The starting design is a 121-residue nanobody that rests all three CDR loops on a patch of helices and loops of its target, methylated-DNA-protein-cysteine methyltransferase.

Target sequence: MPNRHASTSQELARQILEVVIRIPYGKVASYGQIAKMAGLPKHARLVGYVLKNLDEGVDVPWHRVINSQGKISLNSRDELGENIQKNKLIAEGILVVGDKINLKKFQWLN

Starting design: EVKLVESGGGLVQPGGSLRLSCAASGRSSDFDYLGWYRQTPGKQRDLVAGINSDNEEAYGDSVKGRFTISRDNTKNTVYLQMNSLKPEDTAVYYCAASSRIGGSYDPDRYWGQGTQVTVSS

Predicted structure:
């Protein structure tokens, strides 16, 4: 018999994170792209939930995940008022103008 | 120790030009990104221009066509050529550099001290 939904929920999060950790340095992927590659094509919102609720000490490149329009969707800011996701992307050489990224150049597997 | 030293700021009339320089020392040649930001009192720092290790350039909308970012491949130096200056370009301009070292997803980010640009008659 297959496992119950509670253990399936933990397994789905693991599948998502296994895709996220494979996003190359200097590249980005959309929430829908991650969901599809994890075998969960209708669960883009679950990707967002998993990344928003990472346990302390989990070191994954969540900053490389953006929306399908190539825009940064997280608004968290540092003590200088700078967007945290944007700064992490820029530090990898991913150019961000306003909140938009050129997906033709920077999207993974495009 | 990485150190960013900005120069070239000053007072200029509308329509004039300035060239800003930023020399990076210490951990040279490792930067994935070099860029210029500016800040006016009471506002957040805004991206002016950035250049990555592939020499791809990006510009803020208000400066596109007037400002040009460049880097010297033989020095760890980035420049901002500022033409057709307007009073609204008045700000403190900051050099920024970023790199990823040690395999962490928390990249090192460095800022200069800032240089004042004032566009006024």
């Amino acid at each position: 018999m297959p496992n119950r939904h509670a253990s399936t929920s933990q397994e789905l999060a693991r599948q998502i994170l296994e895709v996220v950790i494979r996003i190359p340095y200097g590249k980005v992927a959309s929430y829908g792209q991650i969901a599809k590659m994890a075998g969960l094509p209708k669960h883009a919102r679950l990707v967002g939930y998993v990344l928003k609720n990472l346990d302390e000490g989990v070191d994954v490149p969540w900053h490389r995940v953006i929306n399908s329009q190539g825009k940064i969707s997280l608004n968290s800011r540092d003590e200088l008022g700078e967007n945290i996701q944007k700064n992490k992307l820029i530090a990898e050489g991913i150019l961000v103008v306003g909140d938009k990224i050129n997906l033709k150049k920077f999207q993974w597997l495009n | 120790e990485v150190k960013l030293v900005e120069s070239g700021g000053g007072l200029v009339q509308p329509g004039g030009s300035l060239r800003l320089s930023c020399a990076a020392s210490g951990r040279s040649s490792d930067f994935d990104y070099l860029g210029w930001y500016r800040q006016t009192p009471g506002k957040q720092r805004d991206l002016v221009a950035g250049i990555n290790s592939d020499n791809e350039e990006a510009y803020g909308d208000s400066v596109k066509g007037r400002f040009t970012i460049s880097r010297d491949n033989t020095k760890n130096t980035v420049y901002l050529q500022m033409n057709s200056l307007k009073p609204e370009d008045t700000a403190v301009y900051y050099c920024a550099a970023s790199s990823r070292i040690g395999g962490s997803y928390d990249p090192d980010r460095y800022w200069g001290q800032g240089t004042q640009v004032t566009v006024s008659s």

All structures and binding effects here are predicted, not measured. Numbering is sequential along each chain, not by an antibody scheme.

CDR1 meets target Tyr25 and Ile90, while CDR2 lies against target Gly93, Leu95 and Lys105. CDR3 spans target Asp59 to His63 and the helix carrying Lys88 and Ala91. Each trial is compared with the baseline, the best design so far.

## Trial 1: N52M

What does the CDR2 replacement N52M do?

Result: The modelled interaction gets much weaker, and no reliable pose emerges. Binder Asn52 hydrogen-bonds to the backbone of target Gly93 and rests against Gly93 and Leu95. Methionine is longer and lacks the amide, so it probably forfeits that bond.

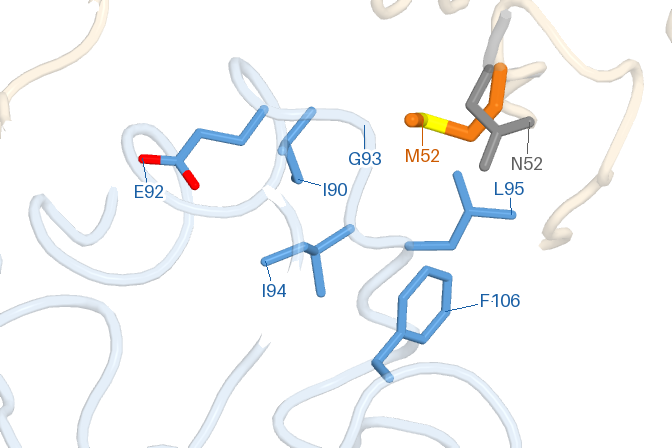
N52M overlaid on the baseline pose, with the old side chain gray, the new one orange and target residues, including Gly93 and Leu95, blue. In every panel, a dashed line is a polar contact in that particular model; the text goes by what most predictions agree on, which may be fewer bonds.

## Trial 2: N52E and E56Q

How do N52E and E56Q fare together in CDR2?

Result: The pair underperforms badly in silico and cannot be placed confidently. Glutamate cannot donate a hydrogen bond to target Gly93 as asparagine can, a plausible cause. Removing the charge of binder Glu56, beside target Lys105, may also contribute.

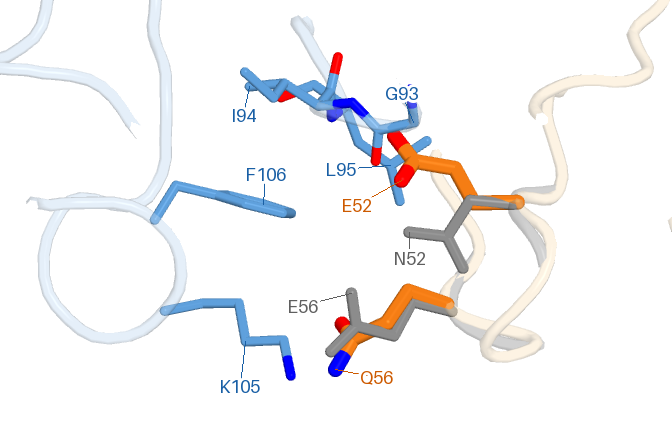
N52E and E56Q overlaid on the baseline pose, near target Gly93, Leu95 and Lys105.

## Trial 3: Y105I

What follows from Y105I in CDR3?

Result: The modelled interaction is essentially unchanged, and the baseline stays. Binder Tyr105 touches target Asp59, Val60, Pro61 and His63, and its backbone hydrogen-bonds to Lys88. Isoleucine keeps only the Asp59 contact, suggesting that the others add little.

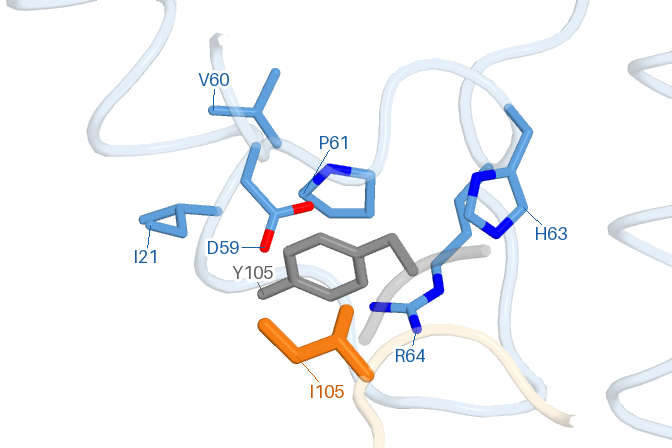
Y105I beside target Asp59, Val60, Pro61 and His63.

## Trial 4: Y33V and Y105F

What if Y33V in CDR1 accompanies Y105F?

Result: This variant underperforms in silico. Binder Val33 keeps tyrosine's contacts with target Ile90 and Leu95 and adds Gly93, while binder Phe105 loses target Asp59 and Val60. Since position 105 tolerates isoleucine, the smaller side chain at 33 is the likelier cause, though it is not tested alone.

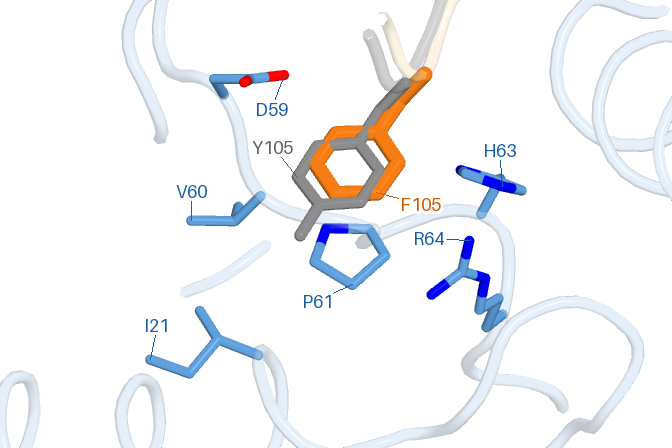
Y105F beside target Asp59, Pro61 and His63.

## Trial 5: D32N

How does the design respond to D32N in CDR1?

Result: The modelled interaction gets much stronger, and D32N enters the baseline. Binder Asn32 keeps the hydrogen bond to target Tyr25, adds one to the Ala91 backbone, and packs against Ala91 instead of Tyr25 and Glu92. The amide probably helps by donating to a backbone carbonyl and removing a negative charge near target Glu92.

Elsewhere, framework Leu47 reaches target Val97, binder Pro107 meets target Asn87, and binder Arg109 forms a salt bridge with target Glu82.

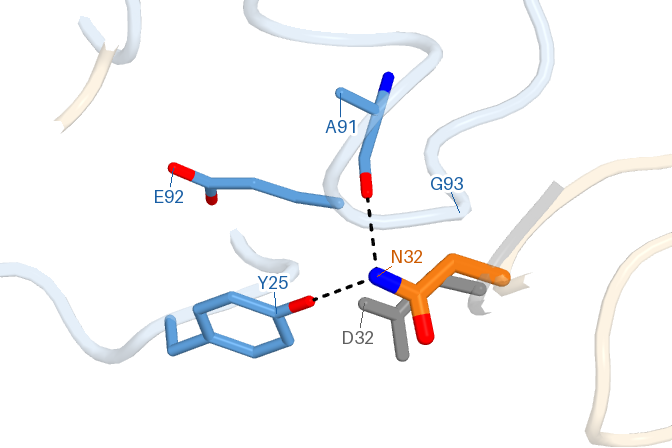
D32N beside target Tyr25, Ala91 and Glu92.

## Trial 6: Y59R and S98D

What comes of Y59R in CDR2 with S98D in CDR3?

Result: In silico, the design underperforms by a wide margin. Binder position 59 only grazes target Val97 either way. Binder Asp98 adds target Ile90 to serine's Ala91 contact, but a charge against these nonpolar residues may be costly. Binder Arg109 also stops packing against target Asn87.

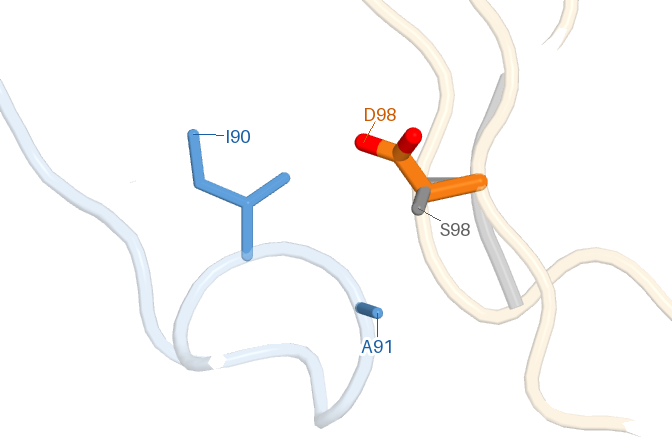
S98D beside target Ile90 and Ala91.

## Trial 7: E57T and D106G

What happens when E57T and D106G replace acids in CDR2 and CDR3?

Result: The modelled interaction weakens. Binder position 57 stays peripheral, while Gly106 cannot make aspartate's salt bridge with target Lys88. That loss is a likely cause, though binder Arg100 also leaves target Tyr25.

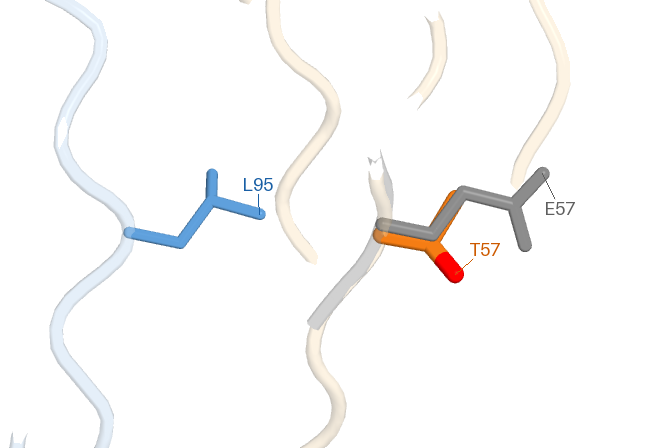
E57T beside target Leu95.

## Trial 8: A58G

What is the effect of A58G in CDR2?

Result: The modelled interaction becomes far weaker. The methyl group of binder Ala58 sits on target Leu95, which glycine scarcely reaches. Lost hydrophobic packing and a looser backbone may both matter, and CDR3 also loses contacts with target Tyr25 and Asn87.

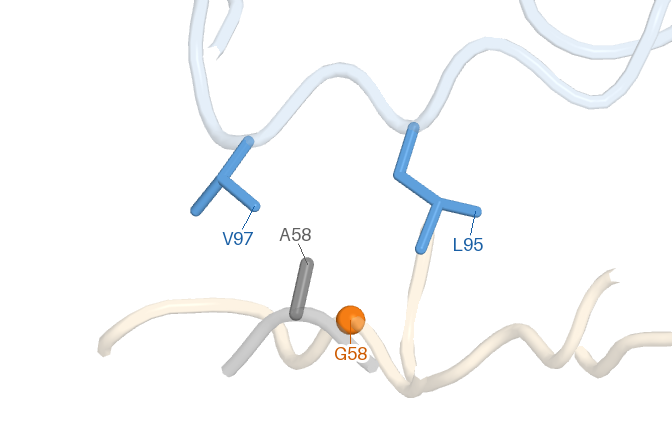
A58G beside target Leu95 and Val97.

## Trial 9: E56D and S104G

How does E56D in CDR2 fare alongside S104G in CDR3?

Result: The pair outperforms the baseline in silico, and both replacements carry forward. In the baseline, binder Glu56 only brushes target Lys105, whereas the shorter Asp56 packs against it and forms a salt bridge. Binder Arg100 also gains target Ala91. The bridge is a plausible explanation, but binder position 104, without lasting target contact before or after, could contribute through loop shape.

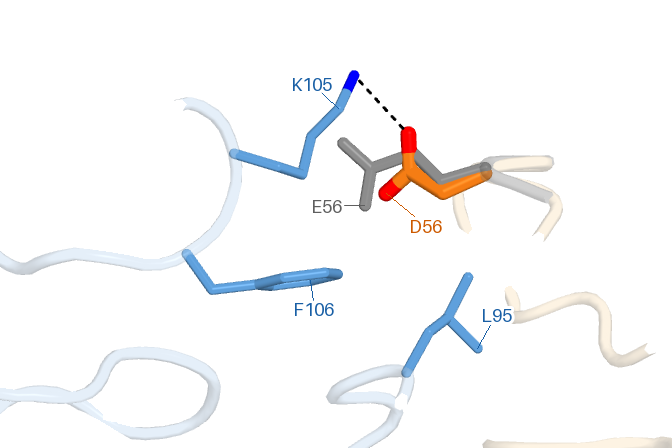
E56D beside target Leu95, Lys105 and Phe106.

## Trial 10: G50L and Y105F

What does G50L in CDR2 do when combined with Y105F?

Result: The variant underperforms heavily in silico, with no dependable pose. Binder Gly50 lies just within reach of target Leu95, so leucine may crowd that spot. Y105F is a milder change, but its share is unresolved.

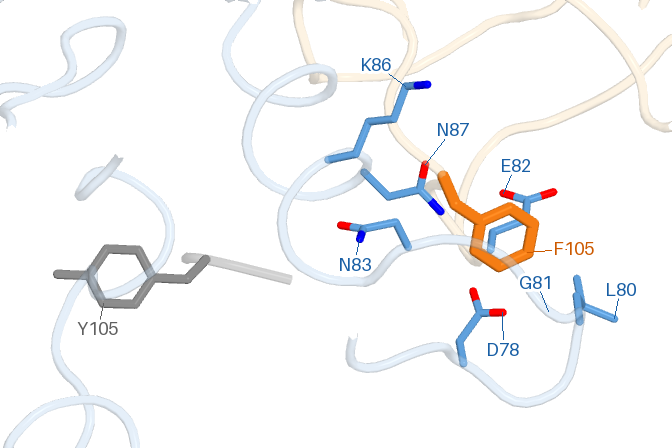
Y105F overlaid on the baseline pose, with target Glu82, Lys86 and Asn87.

## Trial 11: S99T and Y105G

Where do S99T and Y105G, both in CDR3, leave the design?

Result: Its modelled interaction gets weaker. Binder position 99 skims target Ala91 either way. Binder Gly105 gives up tyrosine's packing and the backbone bond to target Lys88, and binder Arg100 loses target Ala91 and Glu92. Isoleucine sheds most of Tyr105's contacts without penalty, so glycine's flexibility or the threonine may be responsible.

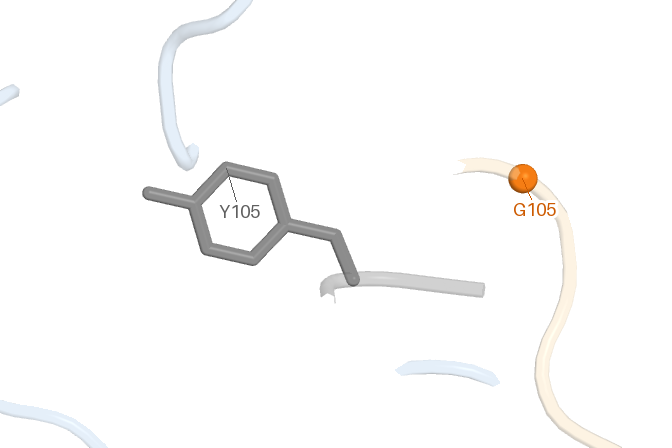
Y105G with the old binder overlaid on the new pose, and no target residue close enough to draw.

## Trial 12: S98V and R109M

What if CDR3 takes the nonpolar replacements S98V and R109M?

Result: A much weaker modelled interaction follows. Binder Val98 packs against target Ala91, which serine only grazes in the baseline. Binder Met109 trades arginine's salt bridge with target Glu82 for contact with Ile90, and binder Arg100 loses target Tyr25 and Ala91. The new packing apparently fails to offset these losses.

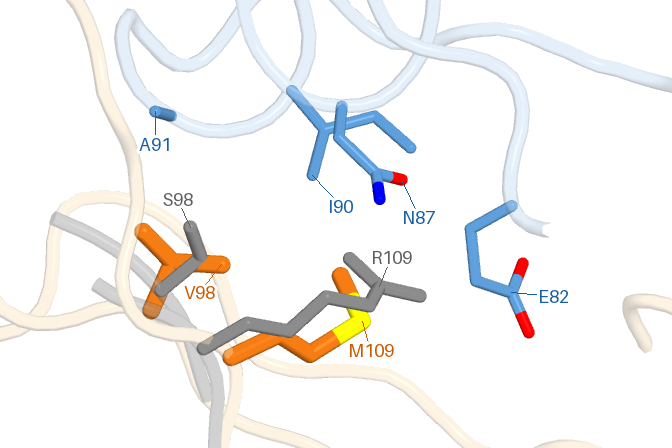
R109M and S98V beside target Glu82, Asn87, Ile90 and Ala91.

## Trial 13: R100W

How does R100W in CDR3 compare?

Result: It underperforms in silico. Binder Arg100 lies along target Tyr25, Ala91 and Glu92, despite the like charge of nearby Arg64. Tryptophan contacts target Lys88 instead, and binder Tyr105 loses much of its packing. Arginine's flexible reach seems to outweigh any repulsion.

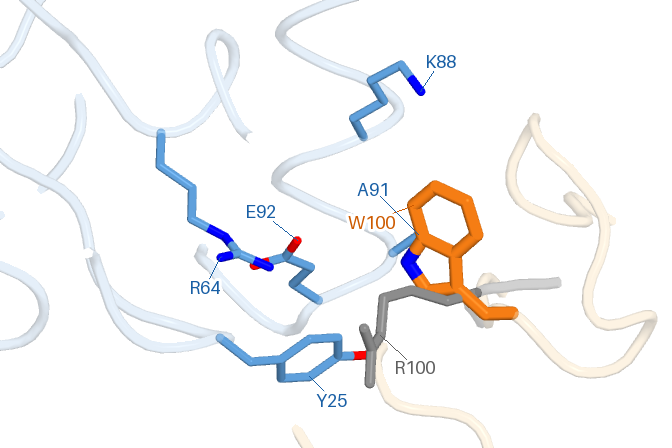
R100W among target Tyr25, Arg64, Lys88, Ala91 and Glu92.

## Trial 14: N32Y and N52P

What do N32Y in CDR1 and N52P in CDR2 bring?

Result: The modelled interaction weakens sharply, leaving the pose uncertain. The two asparagines hydrogen-bond to target Tyr25 and the backbone of Ala91 and Gly93. Bulky tyrosine and donor-free proline probably cannot reproduce that arrangement.

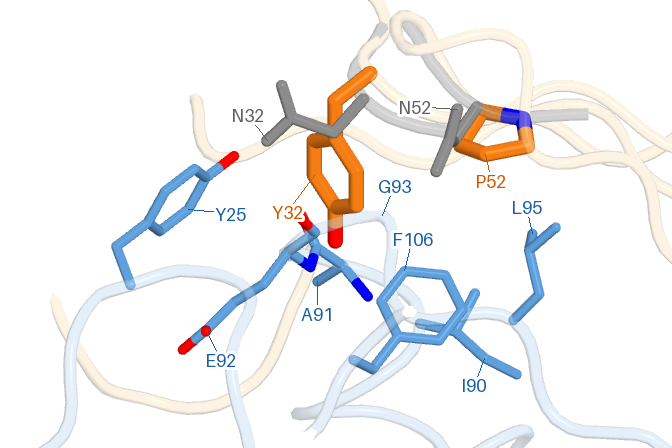
N32Y and N52P overlaid on the baseline pose, near target Tyr25, Ala91 and Gly93.

## Trial 15: N32V and D56W

What happens with N32V and D56W together?

Result: They greatly underperform in silico. Binder Val32 touches target Glu92 and Gly93 but loses asparagine's hydrogen bonds. Binder Trp56 lies against target Lys105 and Phe106 without aspartate's salt bridge. Either polar loss could explain the decline.

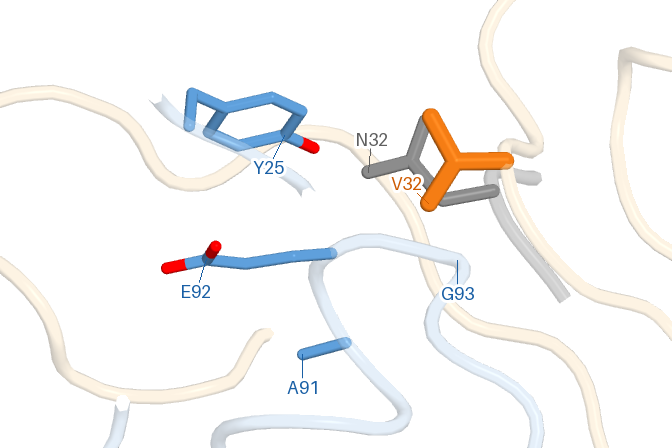
N32V beside target Tyr25, Ala91, Glu92 and Gly93.

## Trial 16: N32S and I51M

How does N32S fare with I51M in CDR2?

Result: The modelled interaction is far weaker. Binder Ser32 keeps the bond to the target Ala91 backbone but loses the one to Tyr25, perhaps because it is too short to span both. Binder position 51 hardly meets target Leu95 either way, though methionine could disturb the nanobody's own packing.

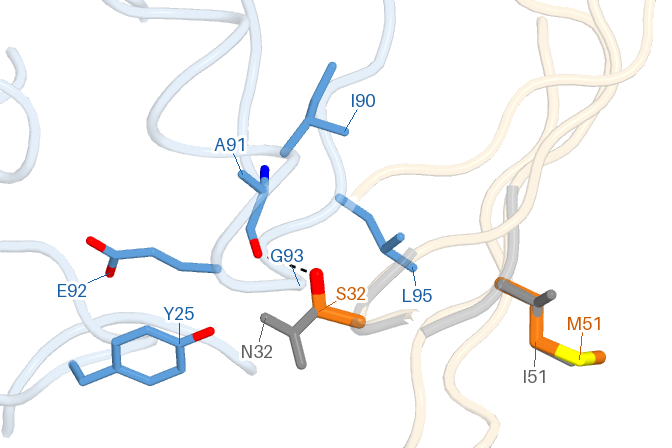
N32S and I51M near target Tyr25, Ala91 and Leu95.

## What does this target want from a binder?

The best design carries D32N, E56D and S104G, and far outperforms the start in silico, with a confidently predicted interface.

Final design: EVKLVESGGGLVQPGGSLRLSCAASGRSSDFNYLGWYRQTPGKQRDLVAGINSDNDEAYGDSVKGRFTISRDNTKNTVYLQMNSLKPEDTAVYYCAASSRIGGGYDPDRYWGQGTQVTVSS

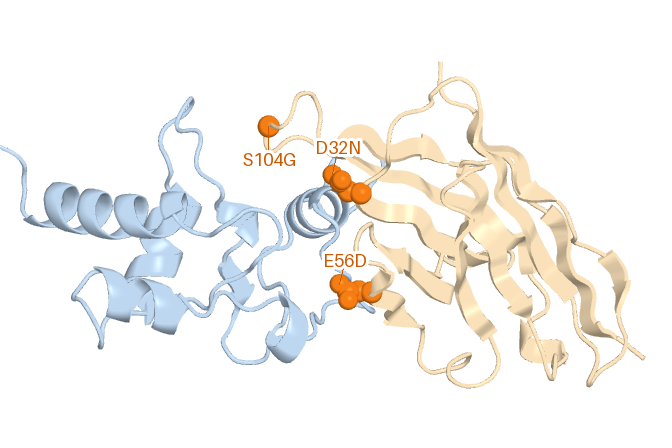
The whole final complex, with the target pale blue, the binder pale orange and side chains that differ from the start as orange spheres.

The predictions favor asparagines at binder positions 32 and 52, hydrogen-bonding to target Tyr25 and the backbone of Ala91 and Gly93. Around target Leu95, they favor binder Ala58 and, less certainly, Tyr33 and a small residue at 50.

They also favor charge pairs from binder Asp56, Asp106 and Arg109 to target Lys105, Lys88 and Glu82, respectively, although each is tested only alongside another replacement. Binder position 100 does better with arginine than tryptophan, while 105 accepts isoleucine in place of tyrosine.

By the same predictions, it is best to avoid an acid at 32, glycine at 58, probably a charge at 98, and trading hydrogen bonds or salt bridges for nonpolar bulk.